# Substitutions in a nanobody against a cold shock protein

The target was a transcriptional regulator cold shock DNA-binding protein from Alphaproteobacteria.

Target sequence: METIQDNNRQDENSLTGIVKWFNPGKGYGFIAPDQGGNDIFVHISAVQHAGLRKLNEGERVRFALQQREGRVAAIGIERLH

Starting nanobody, numbered sequentially rather than by an antibody scheme: QVQLQESGGGLVQAGGSLRLSCTTSGRTSSIALVSWFRQAPGEEREFVGAIFLIVDIRDYADSVKGRFTISRDNAKNTFYLQMNSLKTEDTAVYYCAALSPSSGPPLNDDFYWGQGTQVTVSS

Predicted starting complex, target first:
């Protein structure tokens, strides 16, 4: 089995955090990352790709970052517990 | 800190078209979405449409869907609201606003706002 030697090949969603709020009517929300720093934007499309209708405030999640043009958003959402 | 400046408002006849611009400056790479809102005298501010930047998804209020289109020019840090088939009820001050993670509220949207531009649609 190949170890995680590639810097860009993290197959697990390695970040965790708490859903700060999510508004399904507006189609977005924010996750407060456990390690601190700025809240992480999440669009409803990432939630739907995870097979979820919405996220709930206070919910613990695992996720990865999508980066484009210096912007970041949460992807690969997975509920914890 | 993000600054926004709207332009392009004016007087237009019903059925006509108008294009608004929203030029952003400051920490523009932190912007998660740009929205357009409008407010007629004596009314609450109304959502018009938004573009979600990293996912490149656009959303519109039902009242403008099919008539208004949001686009952007990244080289100019500018977002556009193309307004077609204008109606007298579209008369309002139009605002662009930007939301970034450093300004995300727990309960309410915190936006950096422009000053607004007047659109007047005459019959």
């Amino acid at each position: 089995m190949e170890t995680i030697q590639d810097n860009n090949r993290q197959d697990e969603n390695s970040l965790t955090g708490i859903v700060k709020w999510f508004n399904p009517g507006k189609g977005y929300g924010f996750i407060a990352p456990d390690q601190g720093g700025n809240d992480i934007f999440v669009h409803i499309s990432a939630v739907q790709h995870a097979g979820l209708r919405k996220l709930n405030e206070g919910e613990r999640v695992r996720f990865a970052l999508q980066q484009r043009e210096g912007r970041v958003a949460a992807i690969g959402i997975e509920r914890l517990h | 800190q993000v600054q926004l400046q709207e332009s392009g408002g004016g007087l237009v006849q019903a059925g006509g078209s108008l294009r608004l611009s929203c030029t952003t400056s400051g920490r523009t790479s932190s912007i998660a979405l740009v929205s357009w809102f409008r407010q007629a005298p004596g009314e609450e501010r109304e959502f018009v449409g938004a573009i979600f930047l990293i996912v490149d998804i656009r959303d519109y209020a039902d009242s403008v869907k099919g008539r208004f289109t949001i686009s952007r020019d990244n080289a100019k840090n500018t977002f556009y609201l193309q307004m077609n088939s204008l109606k007298t009820e579209d008369t309002a001050v139009y605002y662009c606003a930007a939301l970034s993670p450093s300004s995300g509220p727990p309960l309410n949207d915190d936006f950096y706002w422009g000053q607004g531009t007047q659109v007047t649609v005459s019959s």

Every structure and binding outcome here came from prediction, not measurement.

## Mutant 1: S100P

S100P weakened predicted affinity, so the starting design remained the running best. S100, in the binder's CDR3, had no steady contact with the target, yet the mutant could not be placed reliably. Proline restricts the backbone and may have distorted the loop.

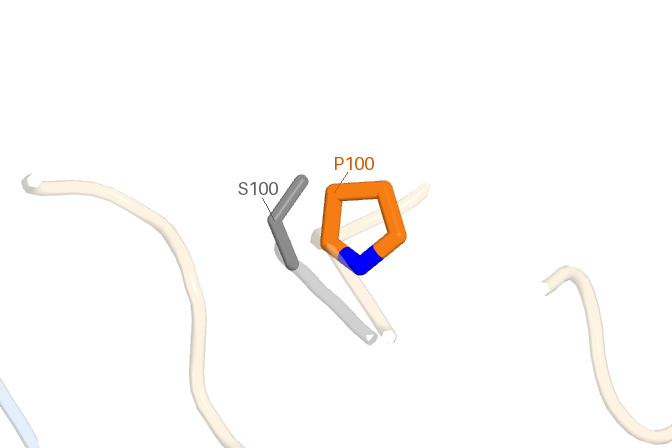
S100P, with the old side chain gray and the new one orange; target residues, blue in close-ups, are too distant to appear here. Throughout, dashed lines are the polar contacts of just the one model drawn; the text follows the consensus of the predictions, so the two can differ.

## Mutant 2: L53Q

Carrying L53Q, the binder formed a weaker predicted interaction than the running best, and the substitution was dropped. L53 in CDR2 had rested against target R71, whereas the mutant had no dependable binding pose. Arginine has a hydrocarbon stem beneath its charged tip, which probably suited leucine better than polar glutamine.

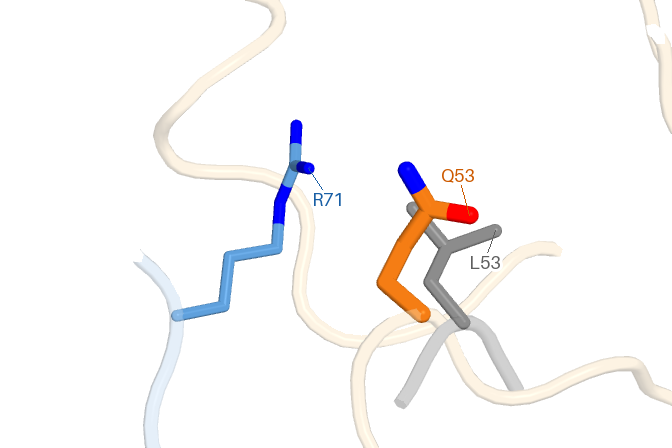
L53Q beside target R71.

## Mutant 3: I54V

With I54V in place, the target was predicted to be engaged better, and this mutant became the running best. I54 in CDR2 had contacted target Q66, Q67, R68, R71, V72 and A73, with a backbone hydrogen bond to R68. Valine kept only the packing against Q66, R71, V72 and A73. Being one carbon smaller, it may have fitted more comfortably, although the contacts alone did not explain the gain.

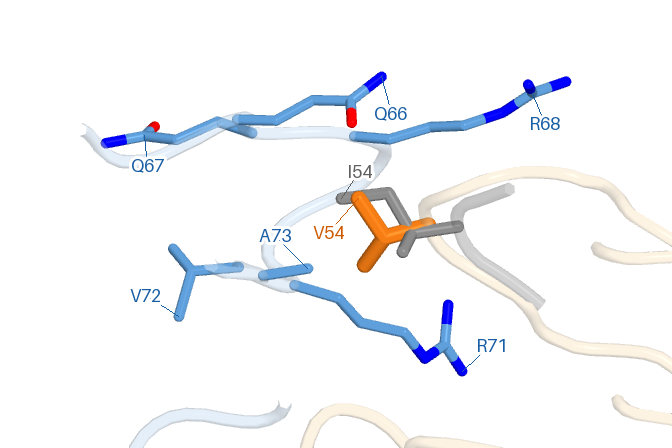
I54V among target Q66, Q67, R68, R71, V72 and A73.

## Mutant 4: P106Q

Once P106Q was made, the modelled interaction was severely undermined, and proline was retained. P106 in CDR3 had only grazed target K20 and W21, but the mutant yielded no trustworthy complex. So large a loss from such light contact suggested that the rigid ring helped shape the loop.

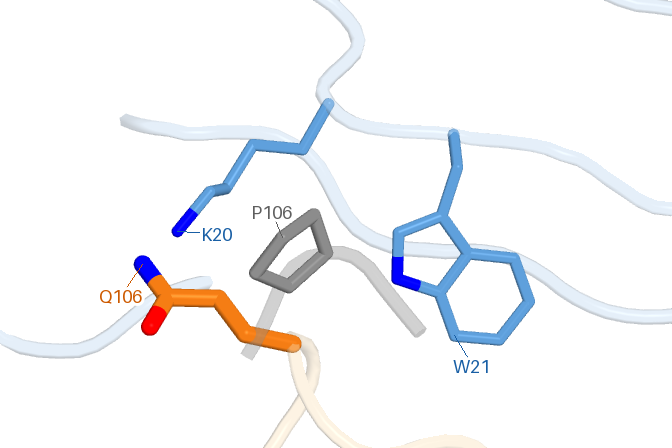
P106Q near target K20 and W21.

## Mutant 5: L33I+P101S+G104R+N108D

The binder was changed by L33I+P101S+G104R+N108D, and a large impairment of predicted binding followed. L33 in CDR1 had lain against target Y28 and F41. In CDR3, P101 had met target F30 and D39, G104 had made a backbone hydrogen bond to target K20, and N108 had brushed target W21.

The mutant could not be positioned with confidence and was discarded. Replacing flexible glycine with arginine beside a positive lysine was one plausible cause, but no substitution was isolated.

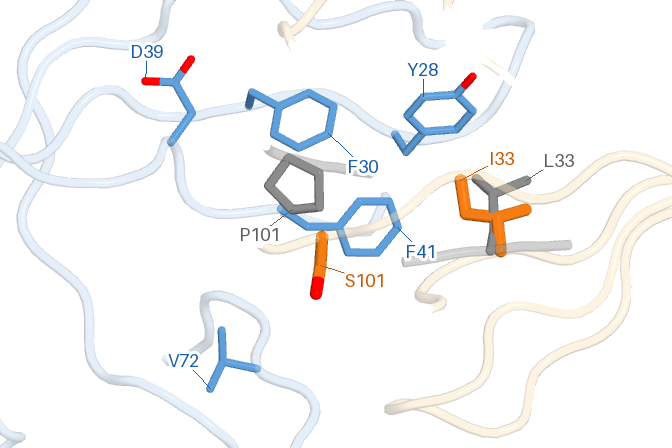
L33I and P101S with target Y28, F30, D39, F41 and V72.

## Mutant 6: I31E+L33M+L53Q+I57T

I31E+L33M+L53Q+I57T greatly weakened predicted affinity and was not kept. In CDR1, I31 had formed a backbone hydrogen bond to target R71, and L33 had contacted target Y28 and F41. In CDR2, L53 and I57 had leaned on target R71 and H43, respectively.

No reliable pose emerged, perhaps because several nonpolar side chains had become polar. L53Q had already been unfavorable alone, but the share of the others remained unknown.

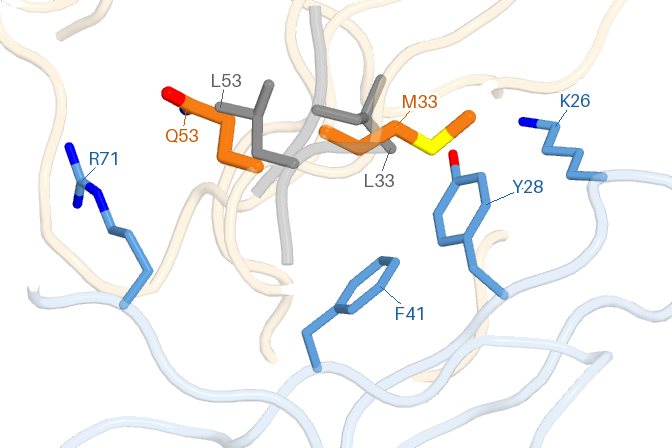
L33M and L53Q with target K26, Y28, F41 and R71.

## Mutant 7: A32V

Carrying A32V, the binder formed a stronger predicted interaction and became the running best, with I54V retained. Both alanine and valine at this CDR1 position touched target F41, but valine offered more nonpolar surface and probably covered the ring better. Elsewhere, binder P106 settled against target K20.

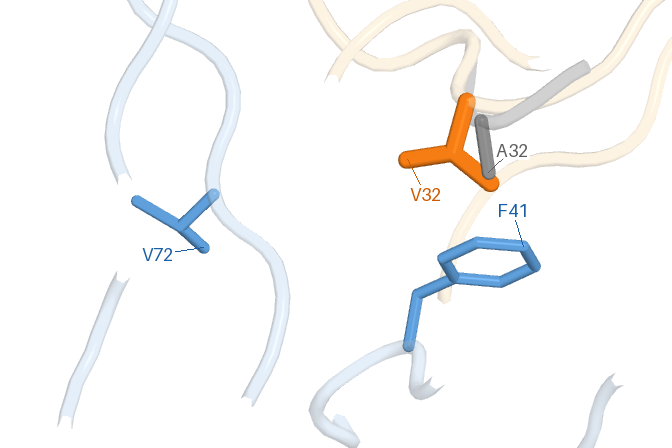
A32V beside target F41 and V72.

## Mutant 8: P101M

With P101M in place, the target was engaged far worse in the prediction, so the running best stood. Binder P101 had sat against target F30, whereas methionine found no steady partner. Hydrophobicity alone was apparently insufficient, and the long, flexible side chain may have suited this part of CDR3 poorly.

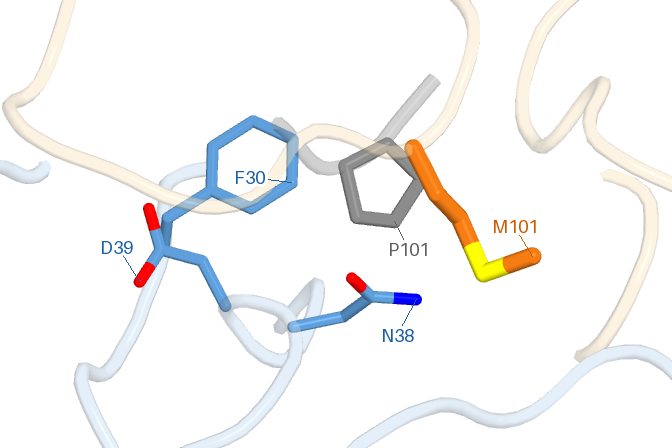
P101M with target F30, N38 and D39.

## Mutant 9: V32I+D56Q

Once V32I+D56Q was made, the computed interaction was badly undermined, and both substitutions were set aside. Binder V32 had contacted target F41, while D56 in CDR2 had packed against target R68 and formed a salt bridge with it. The mutant lacked a credible pose. Neutral glutamine could not preserve that charge pairing, although a poor fit of isoleucine might also have contributed.

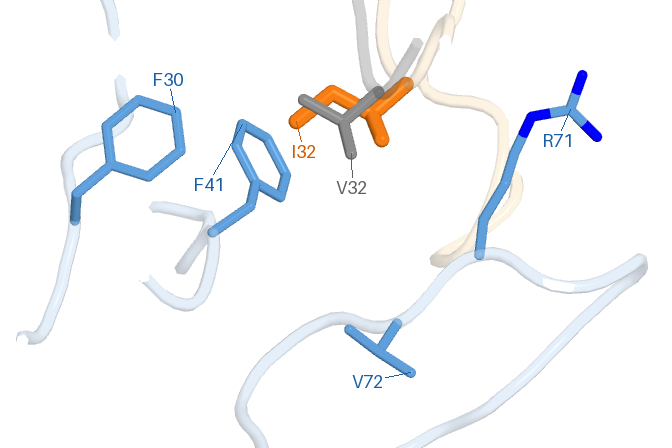
V32I with target F30, F41, R71 and V72.

## Mutant 10: V32L+L33I+P101N+P105G

The binder was changed by V32L+L33I+P101N+P105G, and predicted binding was enhanced, making this the running best. In CDR1, L32 kept valine's contact with target F41 and also reached F30. Binder I33 touched target Y28 and F41, where leucine in the previous running best had met only Y28. Binder S29 gained a backbone hydrogen bond to target R71.

In CDR3, N101 gave up proline's contact with target F30, position 105 shifted from grazing target K20 to grazing W21, and P106 lost its packing against target K20. Better coverage of the aromatic residues by CDR1 may have outweighed these losses, though the gain could be credited only to the whole set.

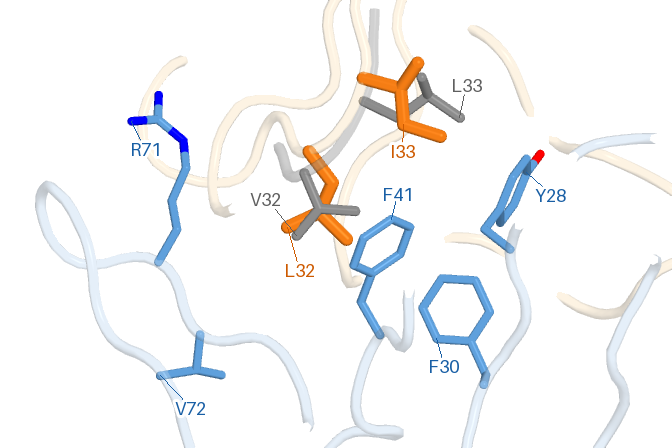
V32L and L33I with target Y28, F30, F41, R71 and V72.

## Mutant 11: G105L

G105L lowered predicted affinity, so glycine stayed. Binder G105 had lightly touched target W21, and leucine made only a glancing contact with target D39. A greasy side chain offered little to that carboxylate and may have limited the loop's freedom to turn.

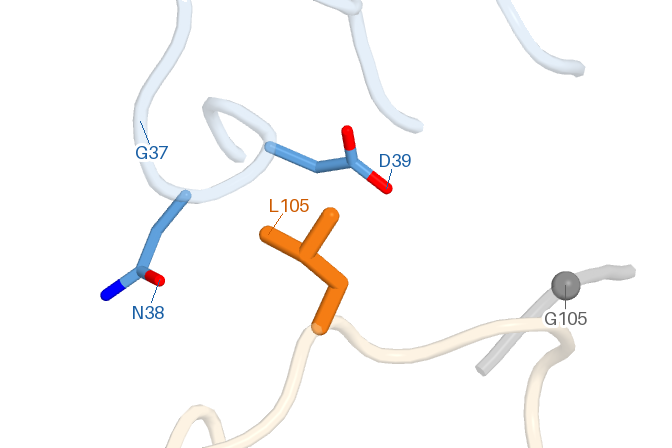
G105L near target G37, N38 and D39, with the old binder laid onto the new pose.

## Mutant 12: S29E

Carrying S29E, the binder roughly matched the running best in predicted binding, and the substitution was not adopted. This CDR1 position kept its backbone hydrogen bond to target R71, which probably explained the tolerance. Glutamate formed no salt bridge with that arginine, and the one between binder D109 and target K26 disappeared without evident net cost.

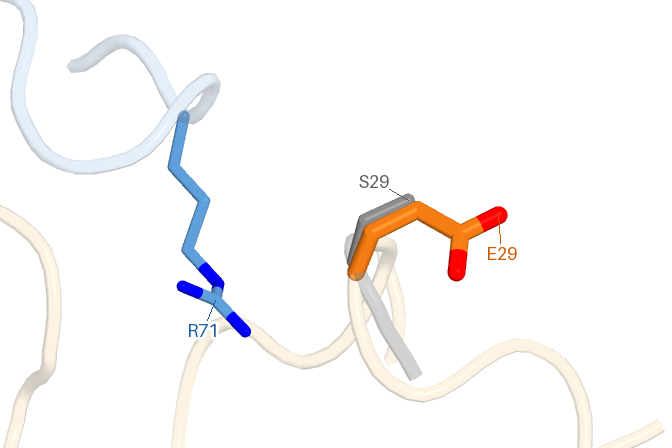
S29E beside target R71.

## Mutant 13: I57T+G105Y

With I57T+G105Y in place, predicted engagement was far worse than for the running best, and the pair was rejected. Binder I57 had rested on target H43, and binder G105 had skimmed target W21. The mutant could not be placed convincingly. Threonine may have covered the histidine less well, or tyrosine may have crowded CDR3 against the target; the two effects could not be separated.

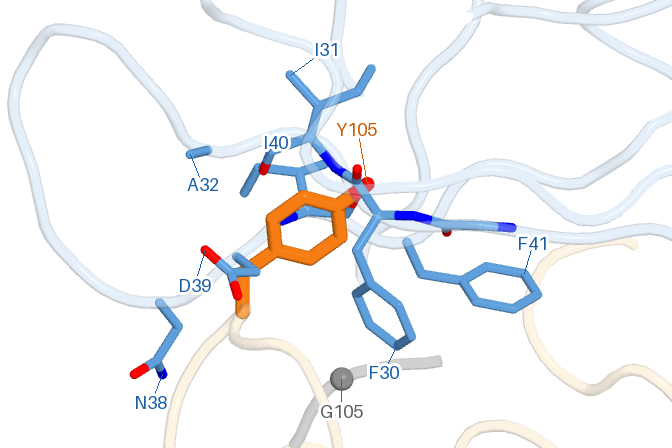
G105Y laid onto the earlier design's pose, with target residues including F30, N38, D39 and F41.

## Mutant 14: F52D+P106L

Once F52D+P106L was made, the predicted interaction was sharply undermined, leaving the running best unchanged. F52 in CDR2 had nestled among target Y28, F41 and H43, and binder P106 had lain against target W21. No dependable complex was obtained. Burying a charge among aromatic rings is usually costly, and losing proline may have added to the damage, as P106Q had suggested.

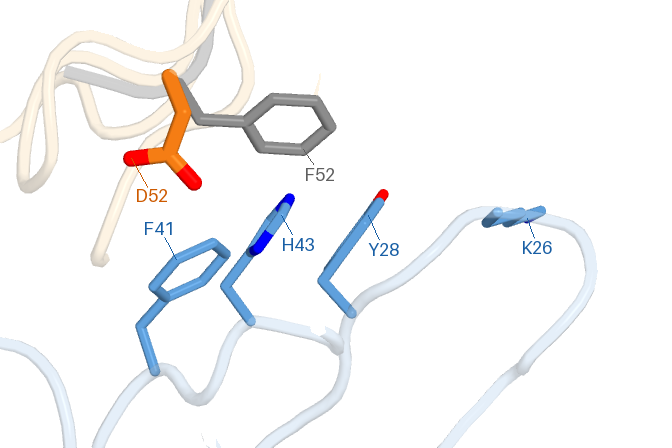
F52D laid onto the earlier design's pose, with target K26, Y28, F41 and H43.

## Mutant 15: L107D+D110Y

The binder was changed by L107D+D110Y, and enhanced predicted binding made it the running best. Neither CDR3 position had held a steady target contact. Afterwards, D107 just reached target N23 and K26, while binder Y110 still had no steady partner.

The clearer change was at binder S102, which gained a hydrogen bond to target K20, a backbone hydrogen bond to target W21 and packing against target F30. The pair may therefore have acted indirectly, by repositioning the loop.

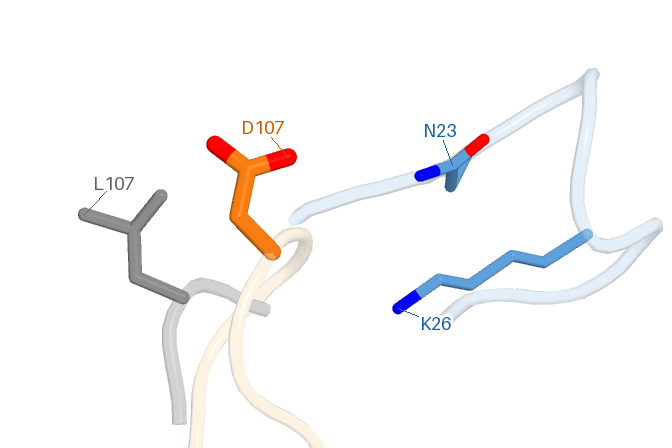
L107D near target N23 and K26.

## Mutant 16: S100T+F111Q

S100T+F111Q improved predicted affinity, and both CDR3 substitutions joined the running best. Neither serine nor threonine at position 100 contacted the target steadily, and glutamine lost the faint contact that F111 had made with target Y28. The contacts did not explain this improvement.

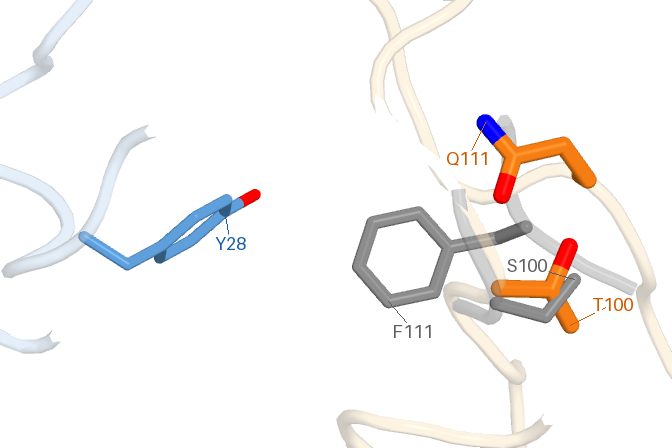
S100T+F111Q with target Y28.

## Mutant 17: V54E

Carrying V54E, the binder formed a weaker modelled interaction than the running best, so valine was kept. Binder V54 had fitted against target Q66, R71, V72 and A73. Glutamate instead lay against target F41 and R71, forming a salt bridge with the latter.

Binder V55 gained contact with target F41, but binder L32 lost it. Binder T28 also lost its backbone hydrogen bond to target R71, and binder D56 its packing against target R68. The new charge pair apparently could not repay the disruption around it.

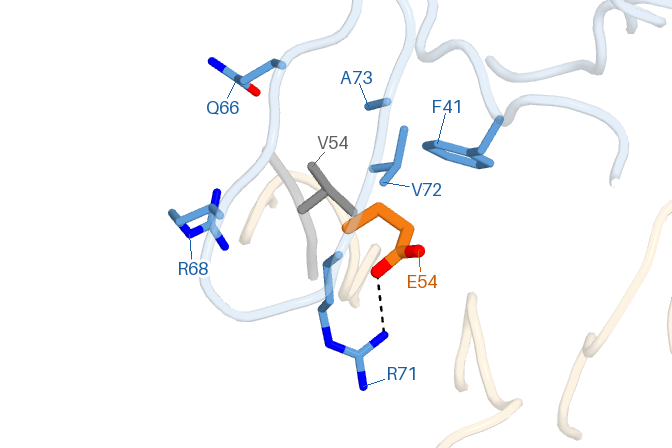
V54E among target F41, Q66, R68, R71, V72 and A73.

## Mutant 18: N101D

With N101D in place, the target was predicted to be engaged about as well as by the running best, which was retained. Both asparagine and aspartate only brushed target F30. Their similar size and marginal contact probably left the added charge with little effect.

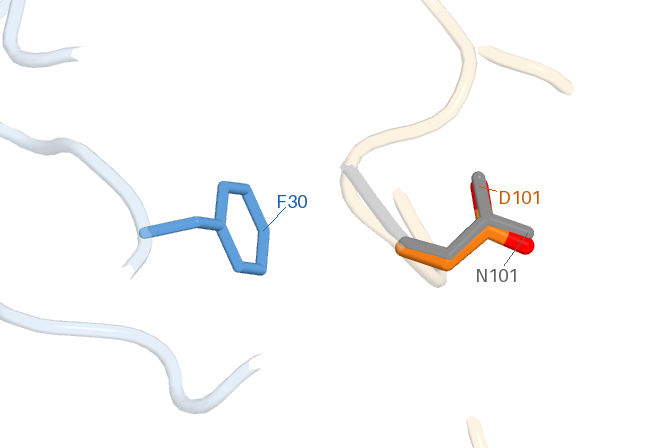
N101D near target F30.

## The resulting design

Mutant 16 was the overall best and was predicted to bind far better than the starting nanobody. Relative to that start, it carried A32L+L33I+I54V+S100T+P101N+P105G+L107D+D110Y+F111Q, and its interface was modelled with confidence.

Final sequence: QVQLQESGGGLVQAGGSLRLSCTTSGRTSSILIVSWFRQAPGEEREFVGAIFLVVDIRDYADSVKGRFTISRDNAKNTFYLQMNSLKTEDTAVYYCAALTNSSGGPDNDYQYWGQGTQVTVSS

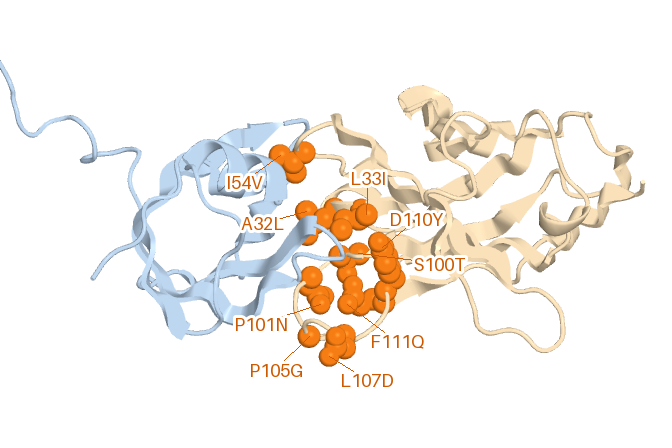
The whole final complex, with the target pale blue, the binder pale orange and side chains that differ from the start as orange spheres.

## What this target wants from a binder

The predictions favored nonpolar coverage of target Y28, F30, F41 and H43. Binder L32, I33, F52 and L99 covered the first three, while binder F52, V55 and I57 met the histidine. Enlarging binder position 32 from alanine to valine helped on its own, whereas leucine was tested only in combination.

Around target Q66 to A73, they favored leucine at binder position 53 and compact, nonpolar valine at 54. Binder T28, S29 and I31 held target R71 through backbone hydrogen bonds, and the binder's acidic D56 paired with target R68.

In CDR3, the favored design had a small residue at 101, glycine at 105 and proline at 106 against target W21, with polar S102 hydrogen bonding to target K20, W21 and D39. Paired substitutions at loop positions with little direct contact also improved predicted binding.

The predictions argued against glutamine at binder position 53, glutamate at 54, proline at 100, methionine at 101, bulky residues at 105 and replacing P106. Making binder F52 or I57 polar, or neutralizing D56, also looked unfavorable, although that evidence came only from combined substitutions.